Designing an antibody Fv against bacterial chorismate mutase

The surface of bacterial chorismate mutase that this antibody covers is mostly helical, with short loops alongside. Leucine, isoleucine and valine side chains lie among charged arginines and glutamates.

Target sequence: MPACRGVRGATTCEANTREAILVATRELLIQMIERNGIAKTDIASVFFTTSPDLTAEFPAVAARELGWNHVAMLCAHEIAVPHGLRRCIRVMIHWNTEKLPEEIRHVYLHEAASLRPDWSEASSGGHRSQNADELRLNW

Starting design: VH: EVQLVESGGGLVQPGGSLRLSCAASGFTFSDYFMNWVRQAPGKGLEWVSWINDDSSYIYYADSVKGRFTISRDNAKNSLSLQMNSLRDEDTAVYYCARSGSQYYYDAMGVWGQGTTVTVSS VL: DIQMTQSPSSVSASVGDRVTITCRASQGISIYVAWYQQKPGKAPKFLIYAASKLASGVPSRFSGSGSGTDFTLTISSLQPEDFATYYCLQYLNFPMTFGGGTKVEIK

Modelled complex:
């Protein structure tokens, strides 16, 4: 029986321009799909956030370009924390799957790799991060 | 068998117009993103245009923006390229190519055999 | 726009030689490079996608590698049917862009 799993992704883009936001989001979405084997018909919803400095285009347009026309989507700005990562695009995909939580591959690209908790990419063992501050920075 | 067949090439004078067609068969055309690619005589490949599965998003090379219009008719399994204000540098073999689909992102994996456009005074 | 710088522009080789062709992207494109083979008067033939994955029906003597900005196509033992022009393509960003091509000729 499938369960709804959250798949997290984050990346940074080069500038606050339509083109930079779309290419960064496209790369991120492709990698989230490919690393997990996501079929778009199994997607329940997708949430996008941008850091407040990104205003030139909705990142969800990249998903629309890829033919995700019947997928529920929402775009918002991320909480404007002073030490937050700039030029950052975050994605949450709610995915109906038979996979267990530990089988989900979260994707962190470019400068957003600093947001990845140690445990999310551990090959096995599921060790907790040695850096508690790193975990508190990830959403 | 997956197949793309271009037609509509020919000789045209500068400033003229021409409409290319590409007939698709052997796959669910409405699922796929489609491209035009051209190659001038003795030159390399140049990507011209891309259209997603339902025509809601379209991209053009700068060299053809405002002059060329890509379109598709999913009911007829056809891709088209309307070429207006043609110039000598538009002389090329034009290829129709299928890239990714709404299910996976991919390069241009299926190509037609091409149709030749010659722009000459 | 992302420029793809392909080198060399030509190579003379004998049957059985190892041939290596490179492409460099002007900015990072992850693994989203494809390689094509083209013979005179023919449409390009799809060889490699995602930098290293062989397209269906492509002989195992063809291989691809790279990520980020630097990519290679290798033919491990050149065969008579491999004399052709080869193109790389980046397909992550619009406009999609091809390299300038590498002509592989008989020595």
């Amino acid at each position: 029986m499938p369960a709804c799993r959250g798949v997290r992704g984050a990346t940074t883009c080069e500038a606050n321009t339509r083109e930079a936001i779309l290419v960064a989001t496209r790369e991120l979405l492709i990698q989230m799909i490919e690393r997990n084997g996501i079929a778009k018909t199994d997607i329940a919803s997708v949430f996008f956030t941008t850091s407040p400095d990104l205003t030139a285009e909705f990142p969800a347009v990249a998903a629309r370009e890829l033919g995700w026309n019947h997928v529920a989507m929402l775009c918002a700005h991320e909480i404007a924390v002073p030490h937050g990562l700039r030029r950052c695009i975050r994605v949450m995909i709610h995915w109906n799957t038979e996979k267990l939580p530990e089988e989900i591959r979260h994707v962190y690209l470019h400068e957003a790799a600093s947001l990845r908790p140690d445990w999310s990419e551990a090959s096995s063992g599921g060790h907790r991060s040695q850096n508690a501050d790193e975990l508190r920075l990830n959403w | 068998e997956v197949q793309l067949v271009e037609s509509g090439g020919g000789l045209v004078q500068p400033g003229g117009s021409l409409r290319l067609s590409c007939a698709a068969s052997g796959f669910t055309f409405s699922d796929y993103f489609m491209n035009w690619v051209r190659q001038a005589p003795g030159k390399g490949l140049e990507w011209v245009s891309w259209i997603n599965d339902d025509s809601s998003y379209i991209y053009y090379a700068d060299s053809v923006k405002g002059r060329f219009t890509i379109s598709r008719d999913n009911a007829k399994n056809s891709l088209s390229l309307q070429m207006n204000s043609l110039r000598d540098e538009d002389t090329a073999v034009y290829y129709c190519a299928r890239s990714g689909s709404q299910y996976y992102y991919d390069a241009m994996g299926v190509w037609g055999q091409g149709t030749t456009v010659t722009v000459s005074s | 726009d992302i420029q793809m710088t392909q080198s060399p522009s030509s190579v003379s080789a004998s049957v059985g030689d190892r041939v290596t062709i490179t492409c460099r992207a002007s900015q990072g494109i992850s693994i989203y490079v494809a390689w094509y083979q083209q013979k005179p008067g023919k449409a390009p033939k799809f060889l490699i996608y995602a930098a290293s994955k062989l397209a269906s029906g492509v002989p195992s003597r063809f291989s691809g590698s790279g990520s980020g900005t630097d990519f290679t196509l290798t033919i491990s033992s050149l065969q008579p049917e491999d004399f052709a022009t080869y193109y790389c393509l980046q397909y992550l960003n619009f406009p999609m862009t091809f390299g300038g091509g590498t002509k592989v000729e008989i020595k």

All structures and binding outcomes here are computed rather than measured. H: and L: mark the antibody's heavy and light chains, and unprefixed residues belong to the target. Numbering runs sequentially along each chain. Each round modifies the template, the best design so far.

1. H:F33, in CDR-H1, rests against L66. Does the H:F33L variant retain, exceed or fall short of the template's binding?

Prediction: It falls short. Leucine leaves L66 and only grazes E65. H:N52 and H:D53 gain hydrogen bonds, while H:Q102 loses its bond to K40. The smaller side chain probably cannot cover L66 as the ring does.

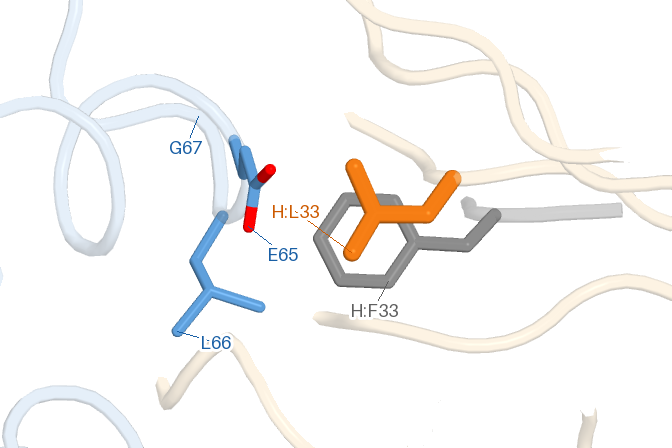
H:F33L near E65, L66 and G67, with the old side chain gray, the new one orange and target residues blue. In every panel, a dashed line is a polar contact in that particular model; the discussion ignores those that don't recur across predictions.

2. L:S30, in CDR-L1, touches E27 and hydrogen-bonds to Q31. Would L:S30I leave the antibody binding any differently?

Prediction: Yes, far more weakly. No reliable pose emerges. A branched, nonpolar side chain may fit poorly between these polar neighbours.

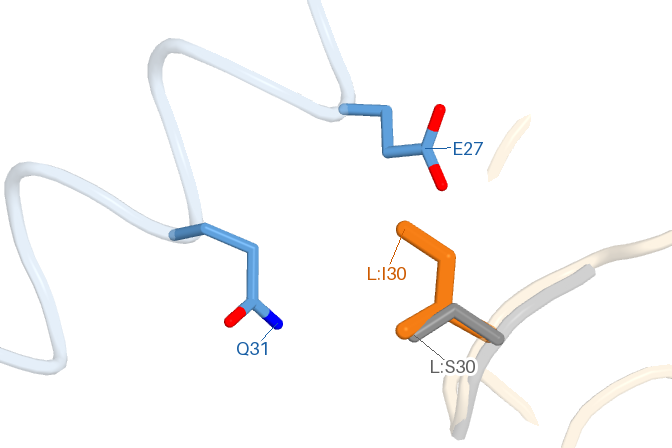
L:S30I beside E27 and Q31.

3. L:Y32, also in CDR-L1, lies against I30. Does the L:Y32I variant still hold the target as well?

Prediction: No, it holds less well. Isoleucine still meets I30, so the contacts do not explain the loss.

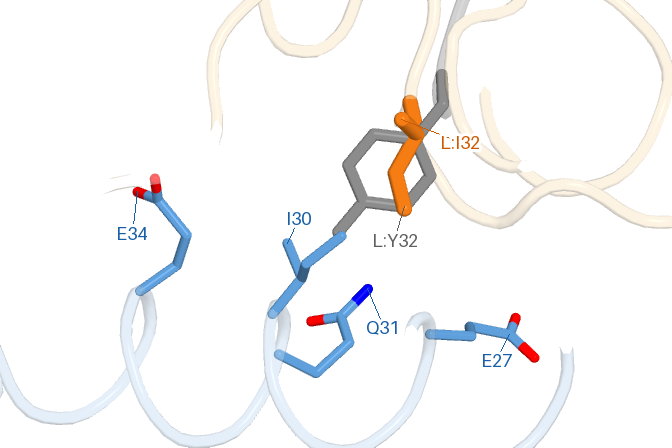
L:Y32I among E27, I30, Q31 and E34.

4. H:F33 covers L66, and L:F94 in CDR-L3 lies against R26. Is the H:F33Y + L:F94L version a better binder than the template?

Prediction: No, a much poorer one. Both contacts become marginal, and H:W50 loses E65. An added hydroxyl may suit nonpolar L66 badly, and leucine offers arginine no flat face, but their effects cannot be separated.

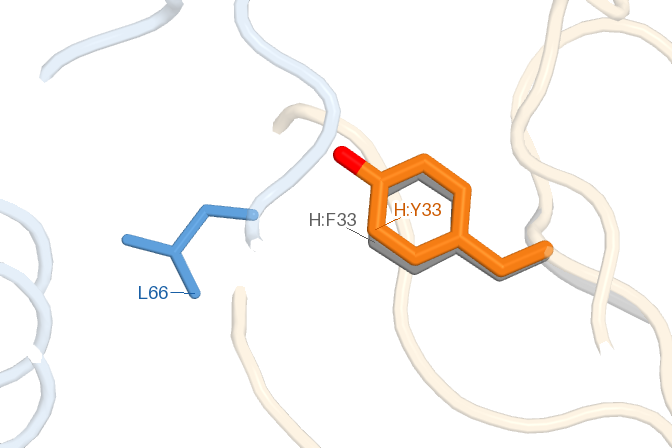
H:F33Y beside L66, with the old binder laid onto the new pose.

5. H:Y104, in CDR-H3, has no lasting contact with the target. Is the H:Y104K variant worse at binding?

Prediction: No, it is better, and becomes the template. Lysine has no steady partner either, so direct contacts leave the gain unexplained.

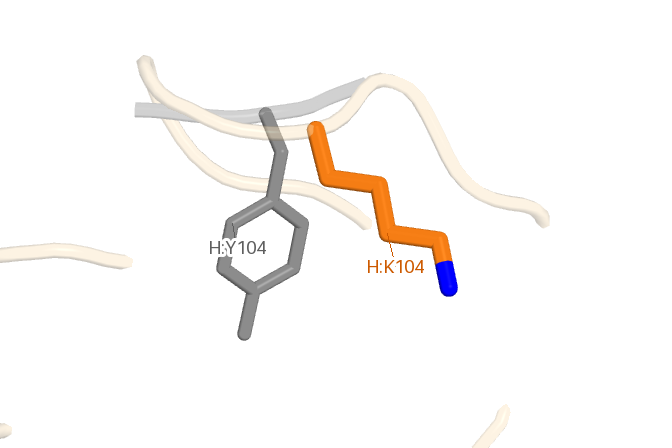
H:Y104K, with no target residue close enough to draw.

6. H:Y105, in CDR-H3, sits against R26, I30 and L66, while L:S30 now only brushes E27. Would H:Y105L + L:S30K loosen the antibody's grip?

Prediction: Yes, greatly. The complex cannot be placed with confidence. Leucine may be too small to span that patch, or lysine too large for the serine's place.

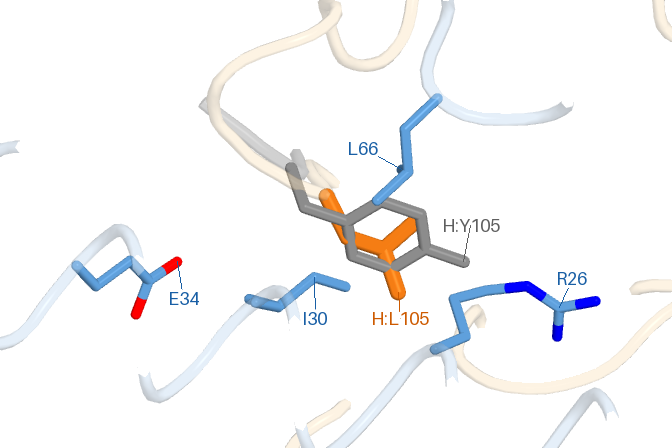
H:Y105L near R26, I30, E34 and L66.

7. H:Y59, in CDR-H2, touches and hydrogen-bonds to E65. L:N93, in CDR-L3, bonds to E19 and meets V23. Does H:Y59Q + L:N93Y retain, exceed or fall short of the template's binding?

Prediction: It falls far short. Without a dependable pose, the cause is uncertain. Losing the ring at E65 and adding bulk near V23 are both plausible.

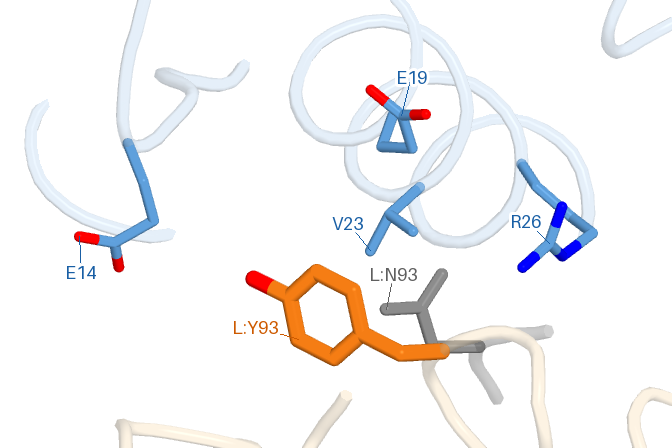
L:N93Y near E14, E19, V23 and R26.

8. H:I58, in CDR-H2, has no steady target partner, whereas H:Y105 spans R26, I30 and L66. Would H:I58T + H:Y105W make the antibody bind any differently?

Prediction: Yes, more strongly, and both substitutions join the template. Threonine makes no lasting contact, and tryptophan keeps the tyrosine's partners. Its larger ring may cover this largely nonpolar patch more fully, although this round isolates neither substitution.

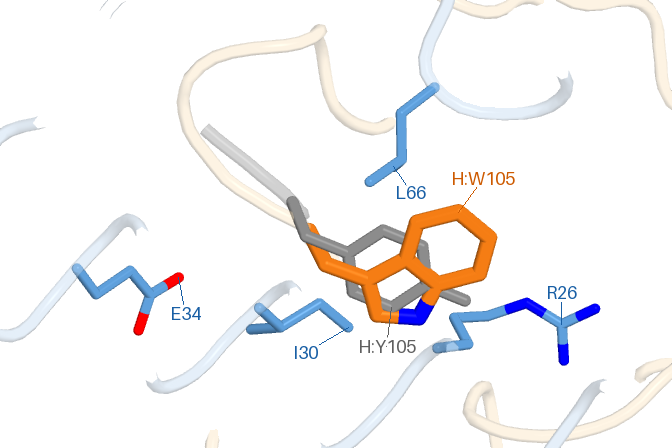
H:Y105W near R26, I30, E34 and L66.

9. Neither H:A107 in CDR-H3 nor L:M96 in CDR-L3 consistently touches the target. Does the H:A107G + L:M96F variant hold on as well as before?

Prediction: Yes, and even better, so both are carried forward. Neither new residue has a steady target contact to explain this. One or both may help position the binding loops.

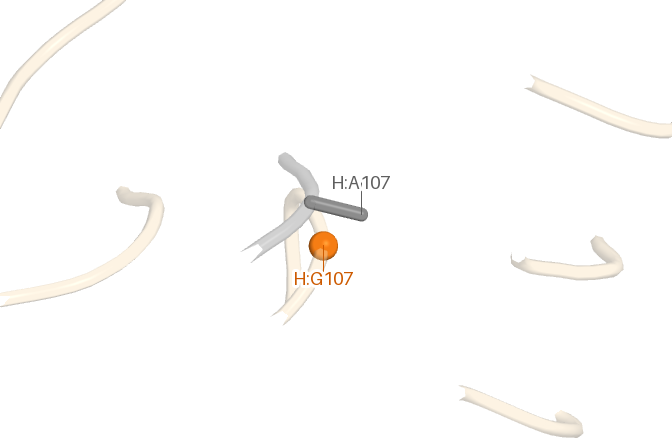
H:A107G, with no target residue near enough to show.

10. H:Y57, in CDR-H2, lies across V61, R64 and E65, and L:S30 now hydrogen-bonds to E27. Is the H:Y57R + L:S30N version the better binder?

Prediction: No, it is far poorer. Asparagine keeps the E27 bond. Arginine still meets R64 and E65 but loses V61 and brings its positive charge close to R18. Repulsion is a likely contributor, though asparagine's extra bulk could also matter.

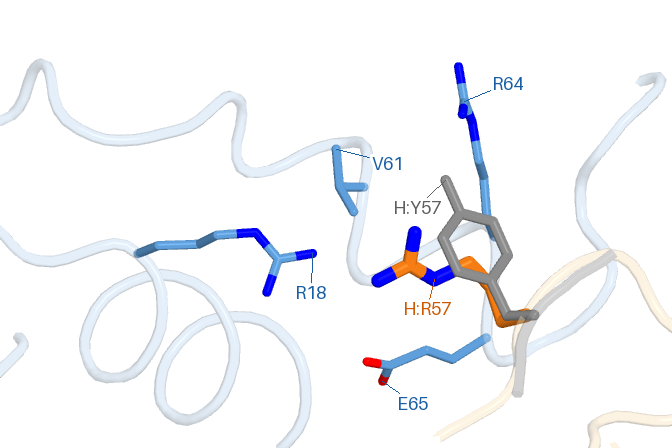
H:Y57R near R18, V61, R64 and E65.

11. H:W50, in CDR-H2, presses against E65, while L:S30 bonds to E27. Is the H:W50H + L:S30R variant worse at binding?

Prediction: Yes, much worse. Arginine forms salt bridges with E14 and E27, meets V23 and bonds to target histidine H110. Histidine at H:50, however, loses E65, as do the hydrogen bonds from H:N52 and H:Y59, and H:Y57 leaves V61. The new contacts apparently cannot repay the disruption around E65.

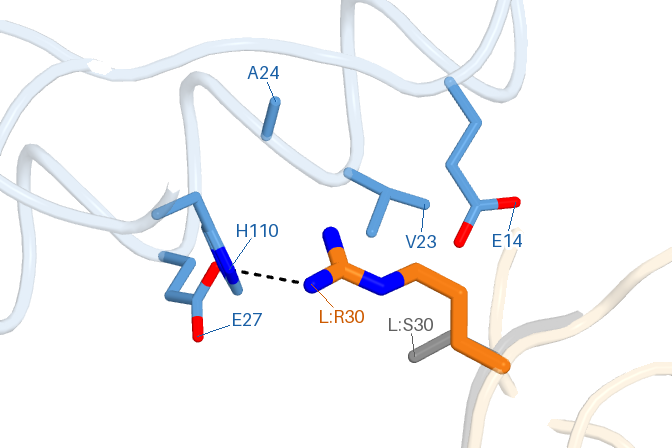
L:S30R near E14, V23, E27 and target H110, with the old binder laid onto the new pose.

12. H:D53, in CDR-H2, forms a salt bridge with K40, and L:F94 rests on R26. If H:D53Y + L:F94Y were made, would it lose grip?

Prediction: Yes, its grip would loosen sharply. H:Y53 hydrogen-bonds to K40 and the G67 backbone and touches L66, but the charge pairing is gone. L:Y94 scarcely reaches R26, and H:N52, H:Q102 and L:L92 also lose contacts. Either substitution could be responsible.

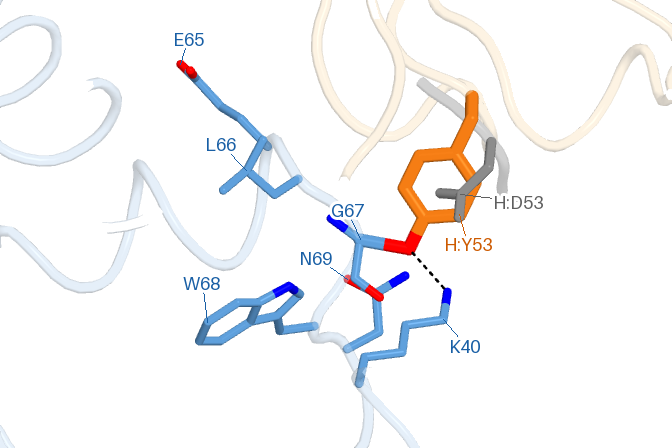
H:D53Y near K40, L66, G67 and N69.

13. H:K104 grazes E34. H:W105 covers R26, I30 and L66, and its backbone bonds to E34. Does restoring both tyrosines, H:K104Y + H:W105Y, retain, exceed or fall short of the template's binding?

Prediction: It falls far short. The E34 contacts persist, but H:Y105 now rests on I30 alone. This supports a role for tryptophan's broader ring, although the round also undoes the substitution favored in round 5.

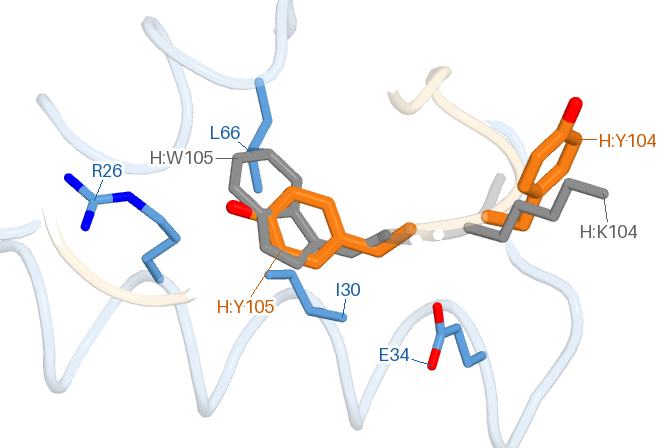
H:K104Y + H:W105Y near R26, I30, E34 and L66.

14. H:S55, in CDR-H2, has no regular target contact, and H:K104 just reaches E34. Would H:S55G + H:K104L change how the antibody binds?

Prediction: No, it binds about as well, and the template stays. Glycine has no steady partner, while leucine settles against E34. A positive charge at H:104 thus seems dispensable, and the earlier gain may have come from removing tyrosine.

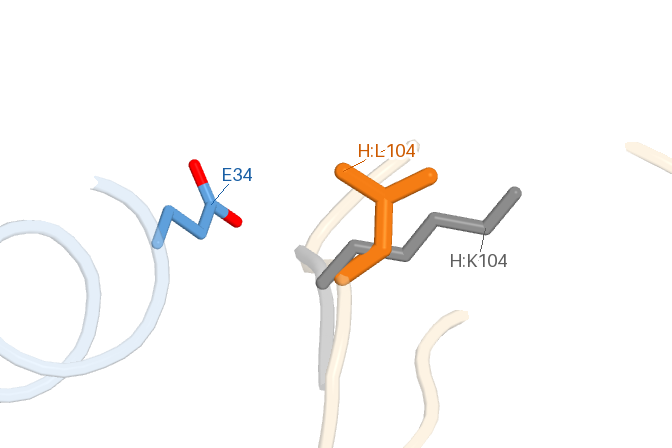
H:K104L beside E34.

15. L:S30 bonds to E27, and L:F94 lies against R26. Does the L:S30G + L:F94E variant still hold the target as well?

Prediction: No, it holds far less well. Glutamate forms a salt bridge with R26, but glycine only skims E27 and the pose shifts. Heavy-chain contacts appear at I38, A39 and K40, while H:F33 leaves L66 and H:N52 loses its bonds to the target backbone. The new charge pairing probably cannot offset what is lost.

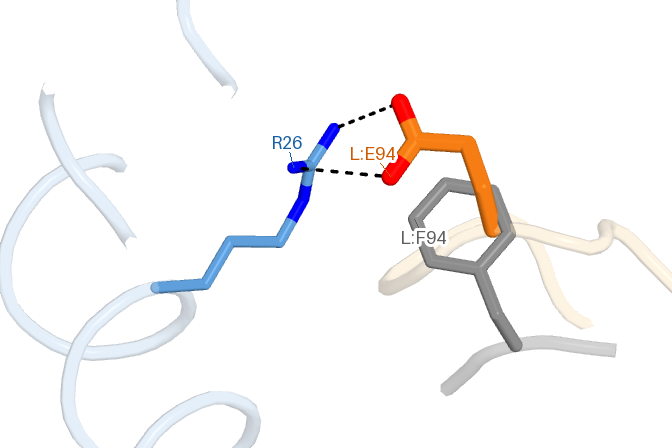
L:F94E beside R26.

16. H:Y103, in CDR-H3, touches A39 in a target loop. Is the H:Y103F version a better binder?

Prediction: No, they are on par, so the template is kept. Phenylalanine also meets A39, suggesting that the hydroxyl adds little.

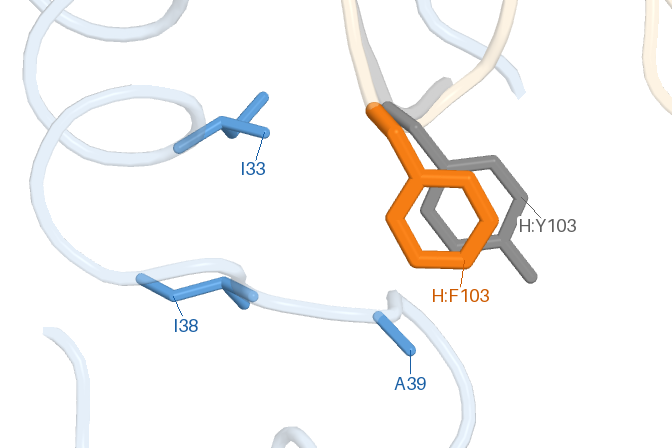
H:Y103F near I33, I38 and A39.

The best design carries H:I58T + H:Y104K + H:Y105W + H:A107G + L:M96F. Its interface is modelled with confidence, and it is predicted to bind far better than the starting design.

Final design: VH: EVQLVESGGGLVQPGGSLRLSCAASGFTFSDYFMNWVRQAPGKGLEWVSWINDDSSYTYYADSVKGRFTISRDNAKNSLSLQMNSLRDEDTAVYYCARSGSQYKWDGMGVWGQGTTVTVSS VL: DIQMTQSPSSVSASVGDRVTITCRASQGISIYVAWYQQKPGKAPKFLIYAASKLASGVPSRFSGSGSGTDFTLTISSLQPEDFATYYCLQYLNFPFTFGGGTKVEIK

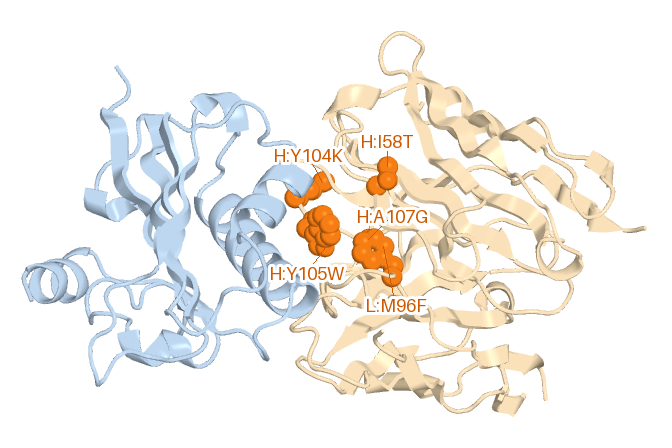
The whole final complex, with the target pale blue, the binder pale orange and side chains that differ from the start as orange spheres.

The predictions favor aromatic cover over this target's helices: tryptophan at H:105 across R26, I30 and L66, phenylalanine at H:33 on L66, and tyrosine at L:32 on I30. Paired substitutions also suggest keeping L:F94 on R26, the rings of H:W50, H:Y57 and H:Y59 around E65, and an acidic H:D53 opposite K40.

Small, polar serine is favored at L:30, although only isoleucine is tested there alone. H:103 accepts tyrosine or phenylalanine, and H:104 appears to suit lysine or leucine better than tyrosine. Loop positions without steady target contacts deserve attention, since most of the retained substitutions arise there.

The predictions argue against shrinking the contact rings, adding hydroxyls at H:33 or L:94, placing positive charge near R18, or gaining salt bridges at the cost of the packing around E65 and L66.